# Mutating a nanobody against a bacterial MerR-type protein

Target sequence: MHESNSKLYYSIKEVSELTKLKPYVLRYWESEFPSLKPSKNRAGNRTYKQNDISVIFNIKKLLYDKKFTIKGAIEELKNASHEHSRVREVEERDKSVLHEVRNELNNILNELNRH

Starting nanobody sequence: QVQLQESGGGLVQAGSSLRLACAATGSTSDLKVMGWYRQAPGKQRGMVAIILKNGIIDYADSVKGRFTISRDNAKNTVYLQMNSLKPEDTATYYCHASKNVLDPEYRPGDNYWGQGTQVTVSS

Structure prediction before any mutation:
Amino acid sequence: MHESNSKLYYSIKEVSELTKLKPYVLRYWESEFPSLKPSKNRAGNRTYKQNDISVIFNIKKLLYDKKFTIKGAIEELKNASHEHSRVREVEERDKSVLHEVRNELNNILNELNRH
Amino acid sequence: QVQLQESGGGLVQAGSSLRLACAATGSTSDLKVMGWYRQAPGKQRGMVAIILKNGIIDYADSVKGRFTISRDNAKNTVYLQMNSLKPEDTATYYCHASKNVLDPEYRPGDNYWGQGTQVTVSS
Repeated sequence: MHESNSKLYYSIKEVSELTKLKPYVLRYWESEFPSLKPSKNRAGNRTYKQNDISVIFNIKKLLYDKKFTIKGAIEELKNASHEHSRVREVEERDKSVLHEVRNELNNILNELNRH
Repeated sequence: QVQLQESGGGLVQAGSSLRLACAATGSTSDLKVMGWYRQAPGKQRGMVAIILKNGIIDYADSVKGRFTISRDNAKNTVYLQMNSLKPEDTATYYCHASKNVLDPEYRPGDNYWGQGTQVTVSS
């Protein structure tokens, strides 16, 4: 959970700490997700705004919690952009039941998977 | 199935260089990440360097400027050039490969590890 934010801009290190994602993951997602385009300062370092952080959390939910492929997550974000939240809400409800069962098994049982 | 074989470890004096190699064999076409982790006695395994199929590279802060990771895509081999070695670099170095760009702790079944090669740096 991210805290109350008074900052306008975050470094990649700060975003990594906030999202618990390694910096290389954040850079990879930038190359793969059109919706994630943080600015760069004059030194060439990435600067993230609150909206960028919200997009990162959404991507994390799609890939880690809902087990989307990257391609599937890109399409999901495009569909949300075109059809607003209604399509996303329907998919969320339909997948929520299956996701909850899978997450429960993953978090308790599959965490003991040696691979 | 993917098998990883490390080589190039050894005992060296501080300030010396070593080059580690890791050859990947088996079902390697889907590998998206290769890299190196290390573990010293009594410590947790930590990332040293990674290289993604698309060319993204990352290093642990403690090795930046001294270590260089590279990849030979034709041989499915990743290299770690280790310069200016310090006693603190003493550890077992493990090759790592993955079919996804996620933290290994989130999906452990998608990760492959070598058996490790010992690097010992004497003062």

The target is a bacterial protein with a MerR-type helix-turn-helix domain. The site centers on its helical residues Y24, R27, Y28, S31 and Y64, flanked by the loop lysines K20, K22 and K67. All structures here are computed models, and the binding outcomes are predicted from them, not measured.

The binder is a 123-residue nanobody, numbered sequentially along its chain. In its CDR2, I50 and D58 lie against the target's Y24, L52 spans Y24 and Y28, and I56 meets R27 and Y28. The binder's N54 touches the target's Y28 and hydrogen-bonds to S31, while the backbone of its I57 bonds to R27. In CDR3, V101 rests on the target's Y24 and Y28, L102 and Y106 contact Y64, and D103 forms a salt bridge with K22.

Each trial mutates the current lead, initially this starting design, and is judged against it.

## Trial 1: Y106E

Y106E, in CDR3, is predicted to be neutral. Glutamate lies against the target's Y64 as tyrosine does, although the binder's L52 loses touch with the target's Y24. The aromatic ring appears dispensable, and the starting design remains the current lead.

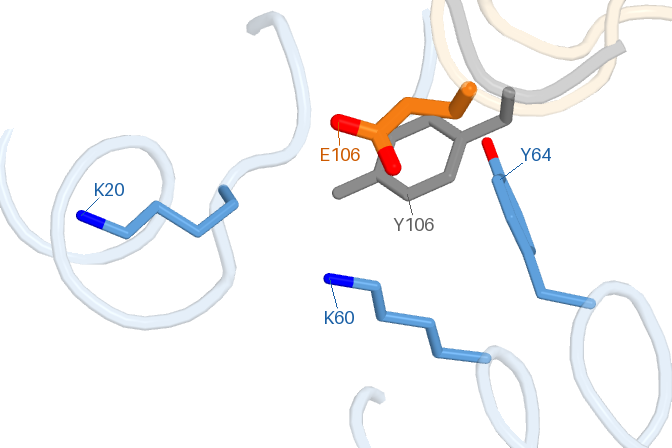
Y106E near the target's K20, K60 and Y64, with the old side chain gray, the new one orange and target residues blue. Dashes in these pictures mark polar contacts in a single prediction; the text follows the consensus of the predictions, so the two can differ.

## Trial 2: Y106F

Y106F is also predicted to be neutral. Phenylalanine preserves the contact with the target's Y64, suggesting that the tyrosine hydroxyl contributes little. The mutation is not kept.

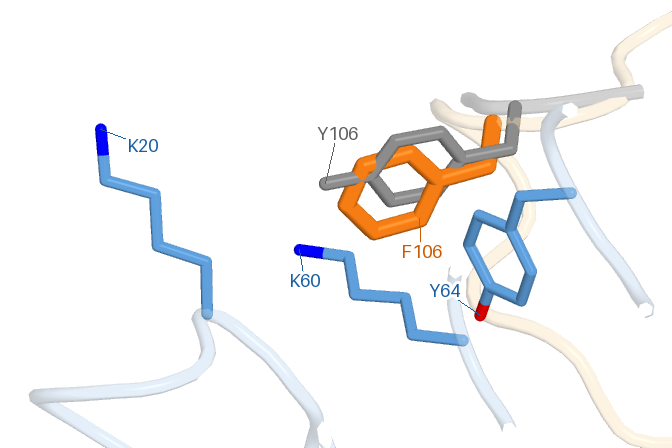
Y106F with the target's K20, K60 and Y64.

## Trial 3: K32E

K32E, in CDR1, is predicted to destabilize the complex. The lysine only grazes the target's Y28, yet the glutamate variant cannot be placed reliably on the target. So faint a contact does not explain the result, though charge reversal may matter. K32 stays.

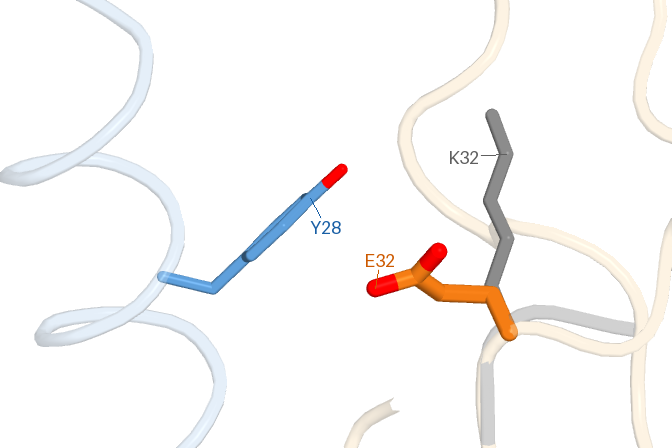
K32E beside the target's Y28, with the variant laid onto the earlier design's pose.

## Trial 4: D103N

The D103N variant is expected to bind about as well as the current lead. The salt bridge to the target's K22 disappears, but asparagine hydrogen-bonds to the target's backbone at K20, and its own backbone bonds to Y64. These bonds plausibly offset the lost charge pair. Aspartate is retained.

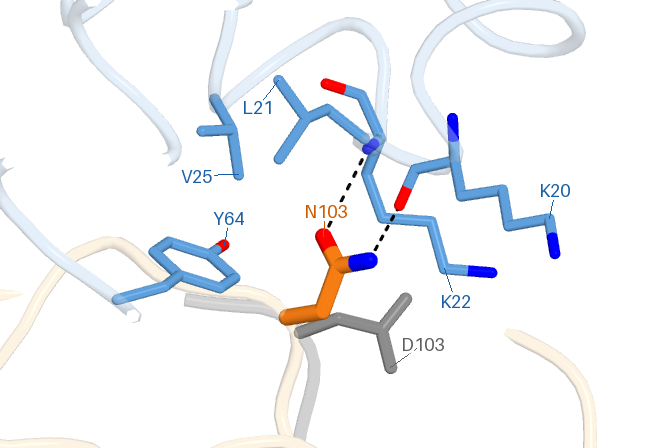
D103N among the target's K20, K22 and Y64.

## Trial 5: I56L

I56L, in CDR2, is predicted to be deleterious and is dropped. Isoleucine fits against the target's R27 and Y28, whereas its isomer leaves the binding pose uncertain. Since the two are similarly hydrophobic, the position of the side-chain branch may be what counts.

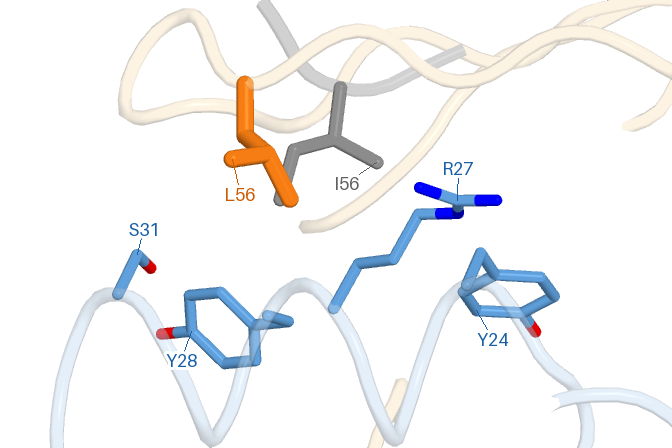
I56L with the target's Y24, R27, Y28 and S31.

## Trial 6: G109H

G109H is predicted to leave the complex about as stable as before. Neither glycine nor histidine makes a lasting target contact from this CDR3 position, so the added ring seems to gain nothing. The current lead is unchanged.

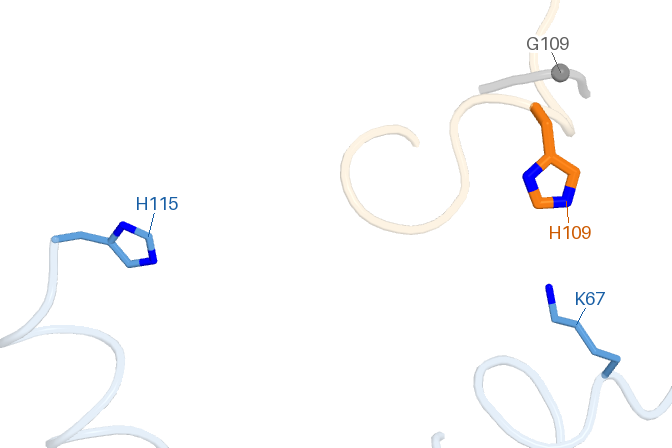
G109H shown with the target's K67 and H115.

## Trial 7: L102R

L102R, in CDR3, is predicted to stabilize the complex. Like leucine, arginine lies against the target's Y64, and its backbone now hydrogen-bonds to Y24. The binder's D103 also packs against the target's K22. Arginine can lay both its aliphatic stem and its flat, charged tip along an aromatic ring, which may suit Y64 and help seat the loop. This variant becomes the current lead.

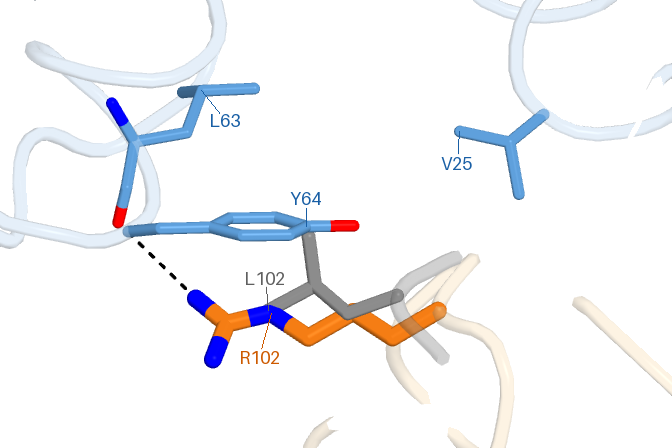
L102R with the target's V25, L63 and Y64.

## Trial 8: N54L

With N54L, the nanobody is expected to be a weaker binder. In the current lead, this CDR2 asparagine only brushes the target's Y28 and S31; with leucine, no dependable pose emerges. A small polar residue may suit this edge of the site or the loop's own shape, but the contacts do not settle the cause. N54 stays.

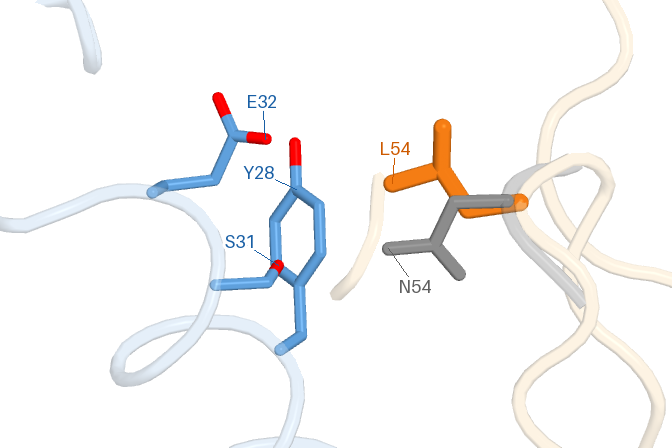
N54L near the target's Y28, S31 and E32.

## Trial 9: T28I

T28I, in the binder's CDR1, is predicted to be neutral. Neither residue engages the target consistently, so the extra hydrophobic surface has no evident partner. The mutation is set aside.

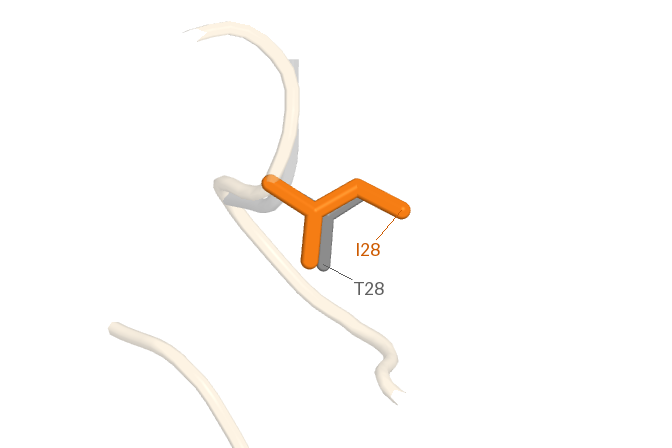
T28I, with the old binder laid onto the new pose and no target residue close enough to draw.

## Trial 10: I50V

I50V, in CDR2, is predicted to be beneficial. Both side chains contact the target's Y24, and valine keeps the branch at the beta carbon while shedding a methyl group. The contacts alone do not explain the gain, but a shorter residue may let the tyrosine settle more comfortably. The current lead now carries L102R and I50V.

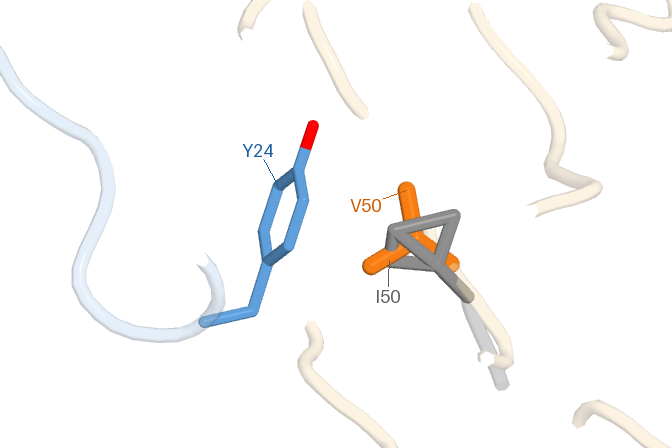
I50V against the target's Y24.

## Trial 11: D58W

D58W, in CDR2, is predicted to destabilize the complex. Aspartate here lies against the target's Y24 and hydrogen-bonds to its backbone. Tryptophan gives up that bond and spreads over the target's I12, P23, Y24 and R27, while the binder's M47, L52 and I56 lose contact with Y24. The large ring apparently gains its own contacts at the expense of its neighbors' fit. D58 is retained.

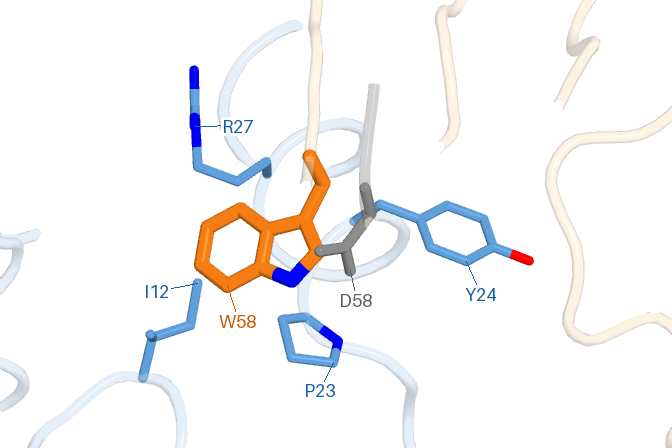
D58W with the target's I12, P23, Y24 and R27.

## Trial 12: V50L

The V50L variant is expected to be a much weaker binder. Leucine still touches the target's Y24, but the binder's M47, L52 and I56 no longer do, and a new salt bridge from its D58 to the target's R27 does not compensate. With valine ahead of isoleucine and leucine far behind, the position seems to need a compact, beta-branched residue. V50 stays.

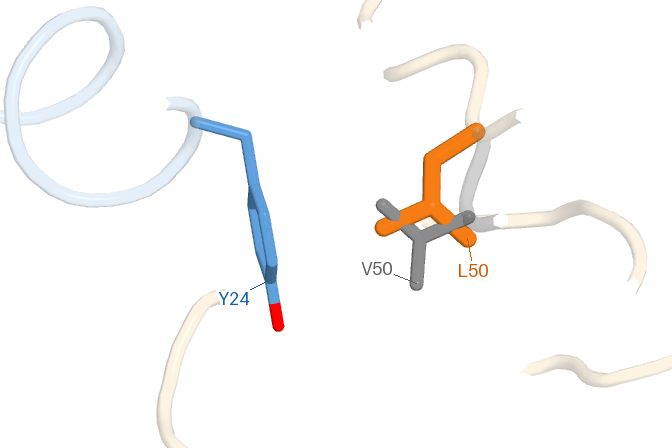
V50L against the target's Y24.

## Trial 13: Y106E

Made in the lead that carries L102R and I50V, Y106E is predicted to stabilize the complex. Tyrosine rests on the target's Y64, whereas glutamate only skims Y64 and K20. Attraction to the nearby lysines could help, although no salt bridge from E106 appears. The same mutation is predicted to be neutral in the starting design, so its value seems to depend on the surrounding sequence. It joins the current lead.

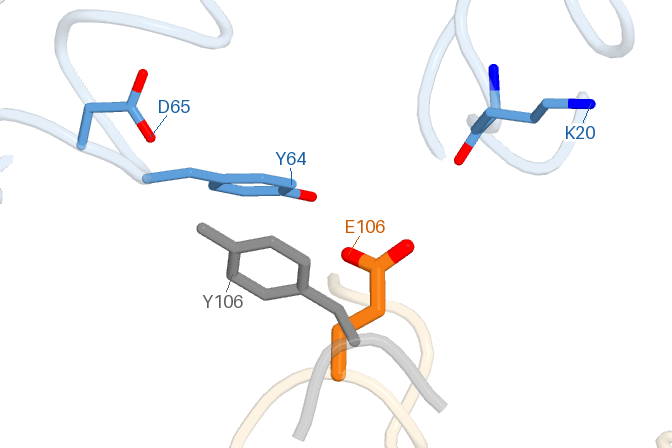
Y106E with the target's K20, Y64 and D65.

## Trial 14: V33K

V33K, in CDR1, is predicted to be neutral. Valine has no persistent target contact, and lysine just reaches the target's Y24. The binder's D103 trades its salt bridge with the target's K22 for packing and a hydrogen bond with Y24, while the binder's E105 moves against K22. These exchanges appear to balance, and the mutation is not adopted.

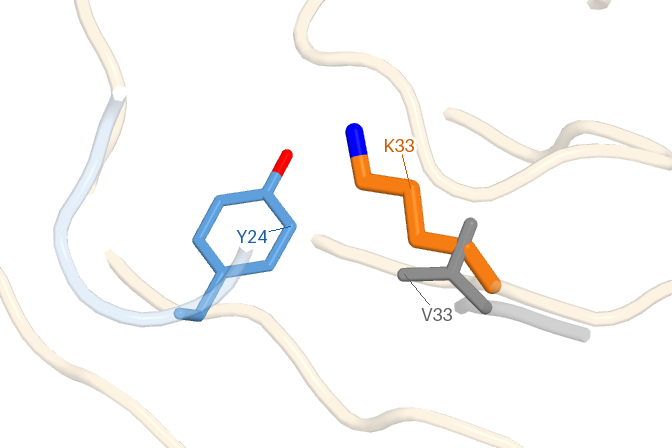
V33K near the target's Y24.

## Trial 15: D103S

D103S is predicted to be deleterious. Serine loses the salt bridge and makes only glancing contact with the target's K22 and Y24. The binder's V101 gains contact with the target's V25, and its E106 hydrogen-bonds to Y64, without making up the loss. Since asparagine is tolerated in the starting design, serine may suffer from its short reach as well as its lack of charge. D103 stays.

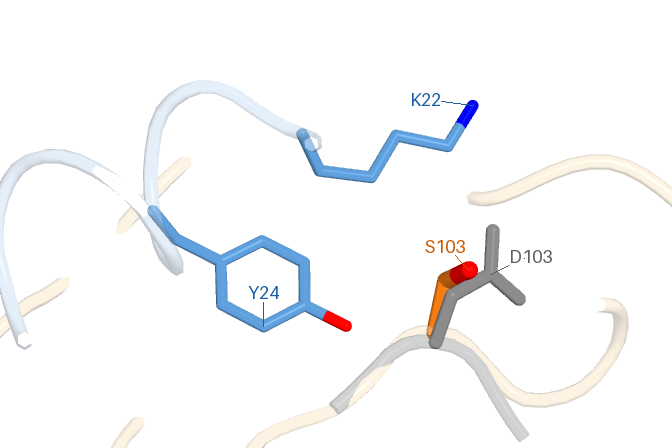
D103S with the target's K22 and Y24.

## Trial 16: L52V

The L52V variant is expected to be neither a stronger nor a weaker binder. Leucine spans the target's Y24 and Y28, while valine reaches only Y28. In possible compensation, the backbone of the binder's R102 bonds to the target's Y24, and its R107 settles against Y64. The current lead keeps leucine.

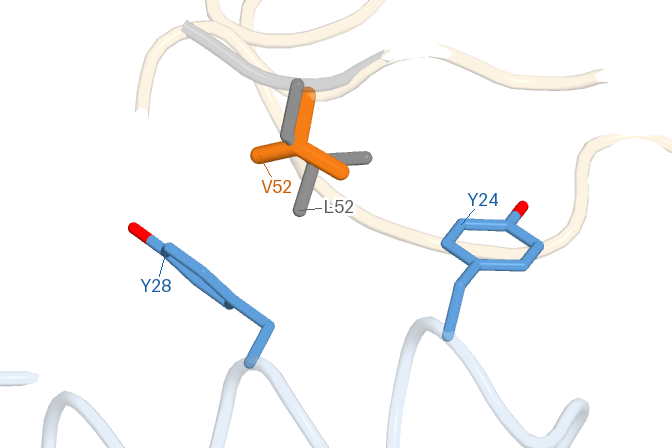
L52V with the target's Y24 and Y28.

## Trial 17: V101I

V101I, in CDR3, is predicted to destabilize the complex severely. Both residues contact the target's Y24 and Y28, so a change of partners cannot account for the loss. Valine may already fill the space by these rings, leaving no room for another methyl group. V101 is retained.

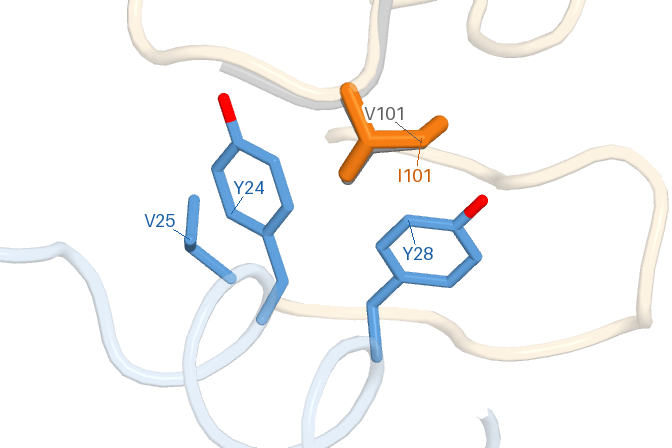
V101I among the target's Y24, V25 and Y28.

## Trial 18: R102F

R102F is expected to give a weaker binder. Phenylalanine maintains the contact with the target's Y64, and the binder's R107 gains a hydrogen bond to the target's backbone at L63. Arginine thus fares better than both hydrophobic alternatives, suggesting that its charge or flexible length matters. It stays in the current lead.

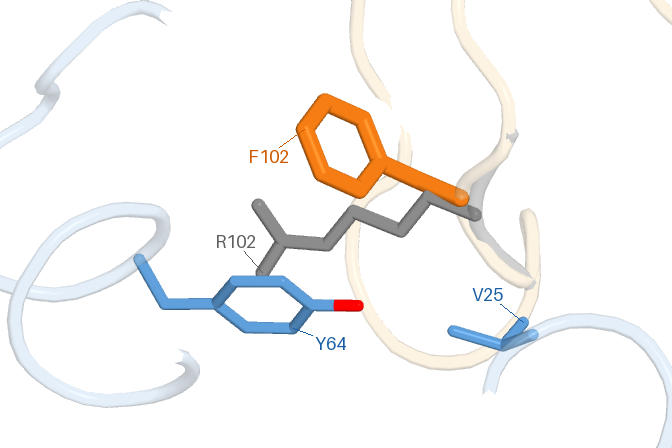
R102F with the target's V25 and Y64.

## Trial 19: I57L

I57L, in CDR2, is predicted to be neutral and is not kept. Both residues hydrogen-bond to the target's R27 through their backbone, which probably explains why the side chain can change.

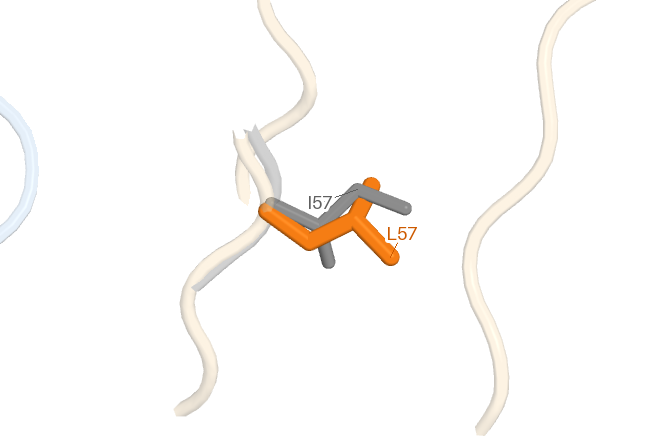
I57L, with no target residue close enough to draw.

## The resulting design and what the target favors

The best design combines I50V, L102R and Y106E. It is expected to be a much stronger binder than the starting nanobody, and its interface is modeled with confidence.

Final sequence: QVQLQESGGGLVQAGSSLRLACAATGSTSDLKVMGWYRQAPGKQRGMVAVILKNGIIDYADSVKGRFTISRDNAKNTVYLQMNSLKPEDTATYYCHASKNVRDPEERPGDNYWGQGTQVTVSS

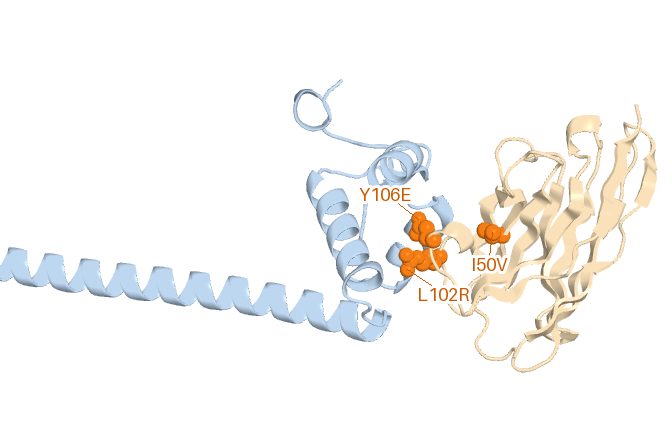
The whole final complex, with the target pale blue, the binder pale orange and the side chains that differ from the start as orange spheres.

The predictions favor a close, largely aliphatic fit around the target's Y24 and Y28. The binder's framework residue M47 joins V50, L52, I56, D58 and V101 around Y24, while L52, I56 and V101 also cover Y28. Valine is preferred at binder positions 50 and 101, and isoleucine over leucine at 56. Position 52 accepts leucine or valine, and position 57, which bonds through its backbone, accepts isoleucine or leucine.

Around this core, the models favor polar and charged binder residues: arginine at 102 against the target's Y64, aspartate at 103 opposite K22, and glutamate at 106 once V50 and R102 are present. Asparagine can stand in at 103, at least in the starting design. The binder's R107 remains near the target's K67, a pairing of like charges that these trials leave untested.

The predictions argue against enlarging binder positions 50, 58 or 101, shortening D103 to serine, reversing the charge of K32, or making N54 or R102 hydrophobic. Around the target's tyrosines, an exact fit appears to count for more than added bulk.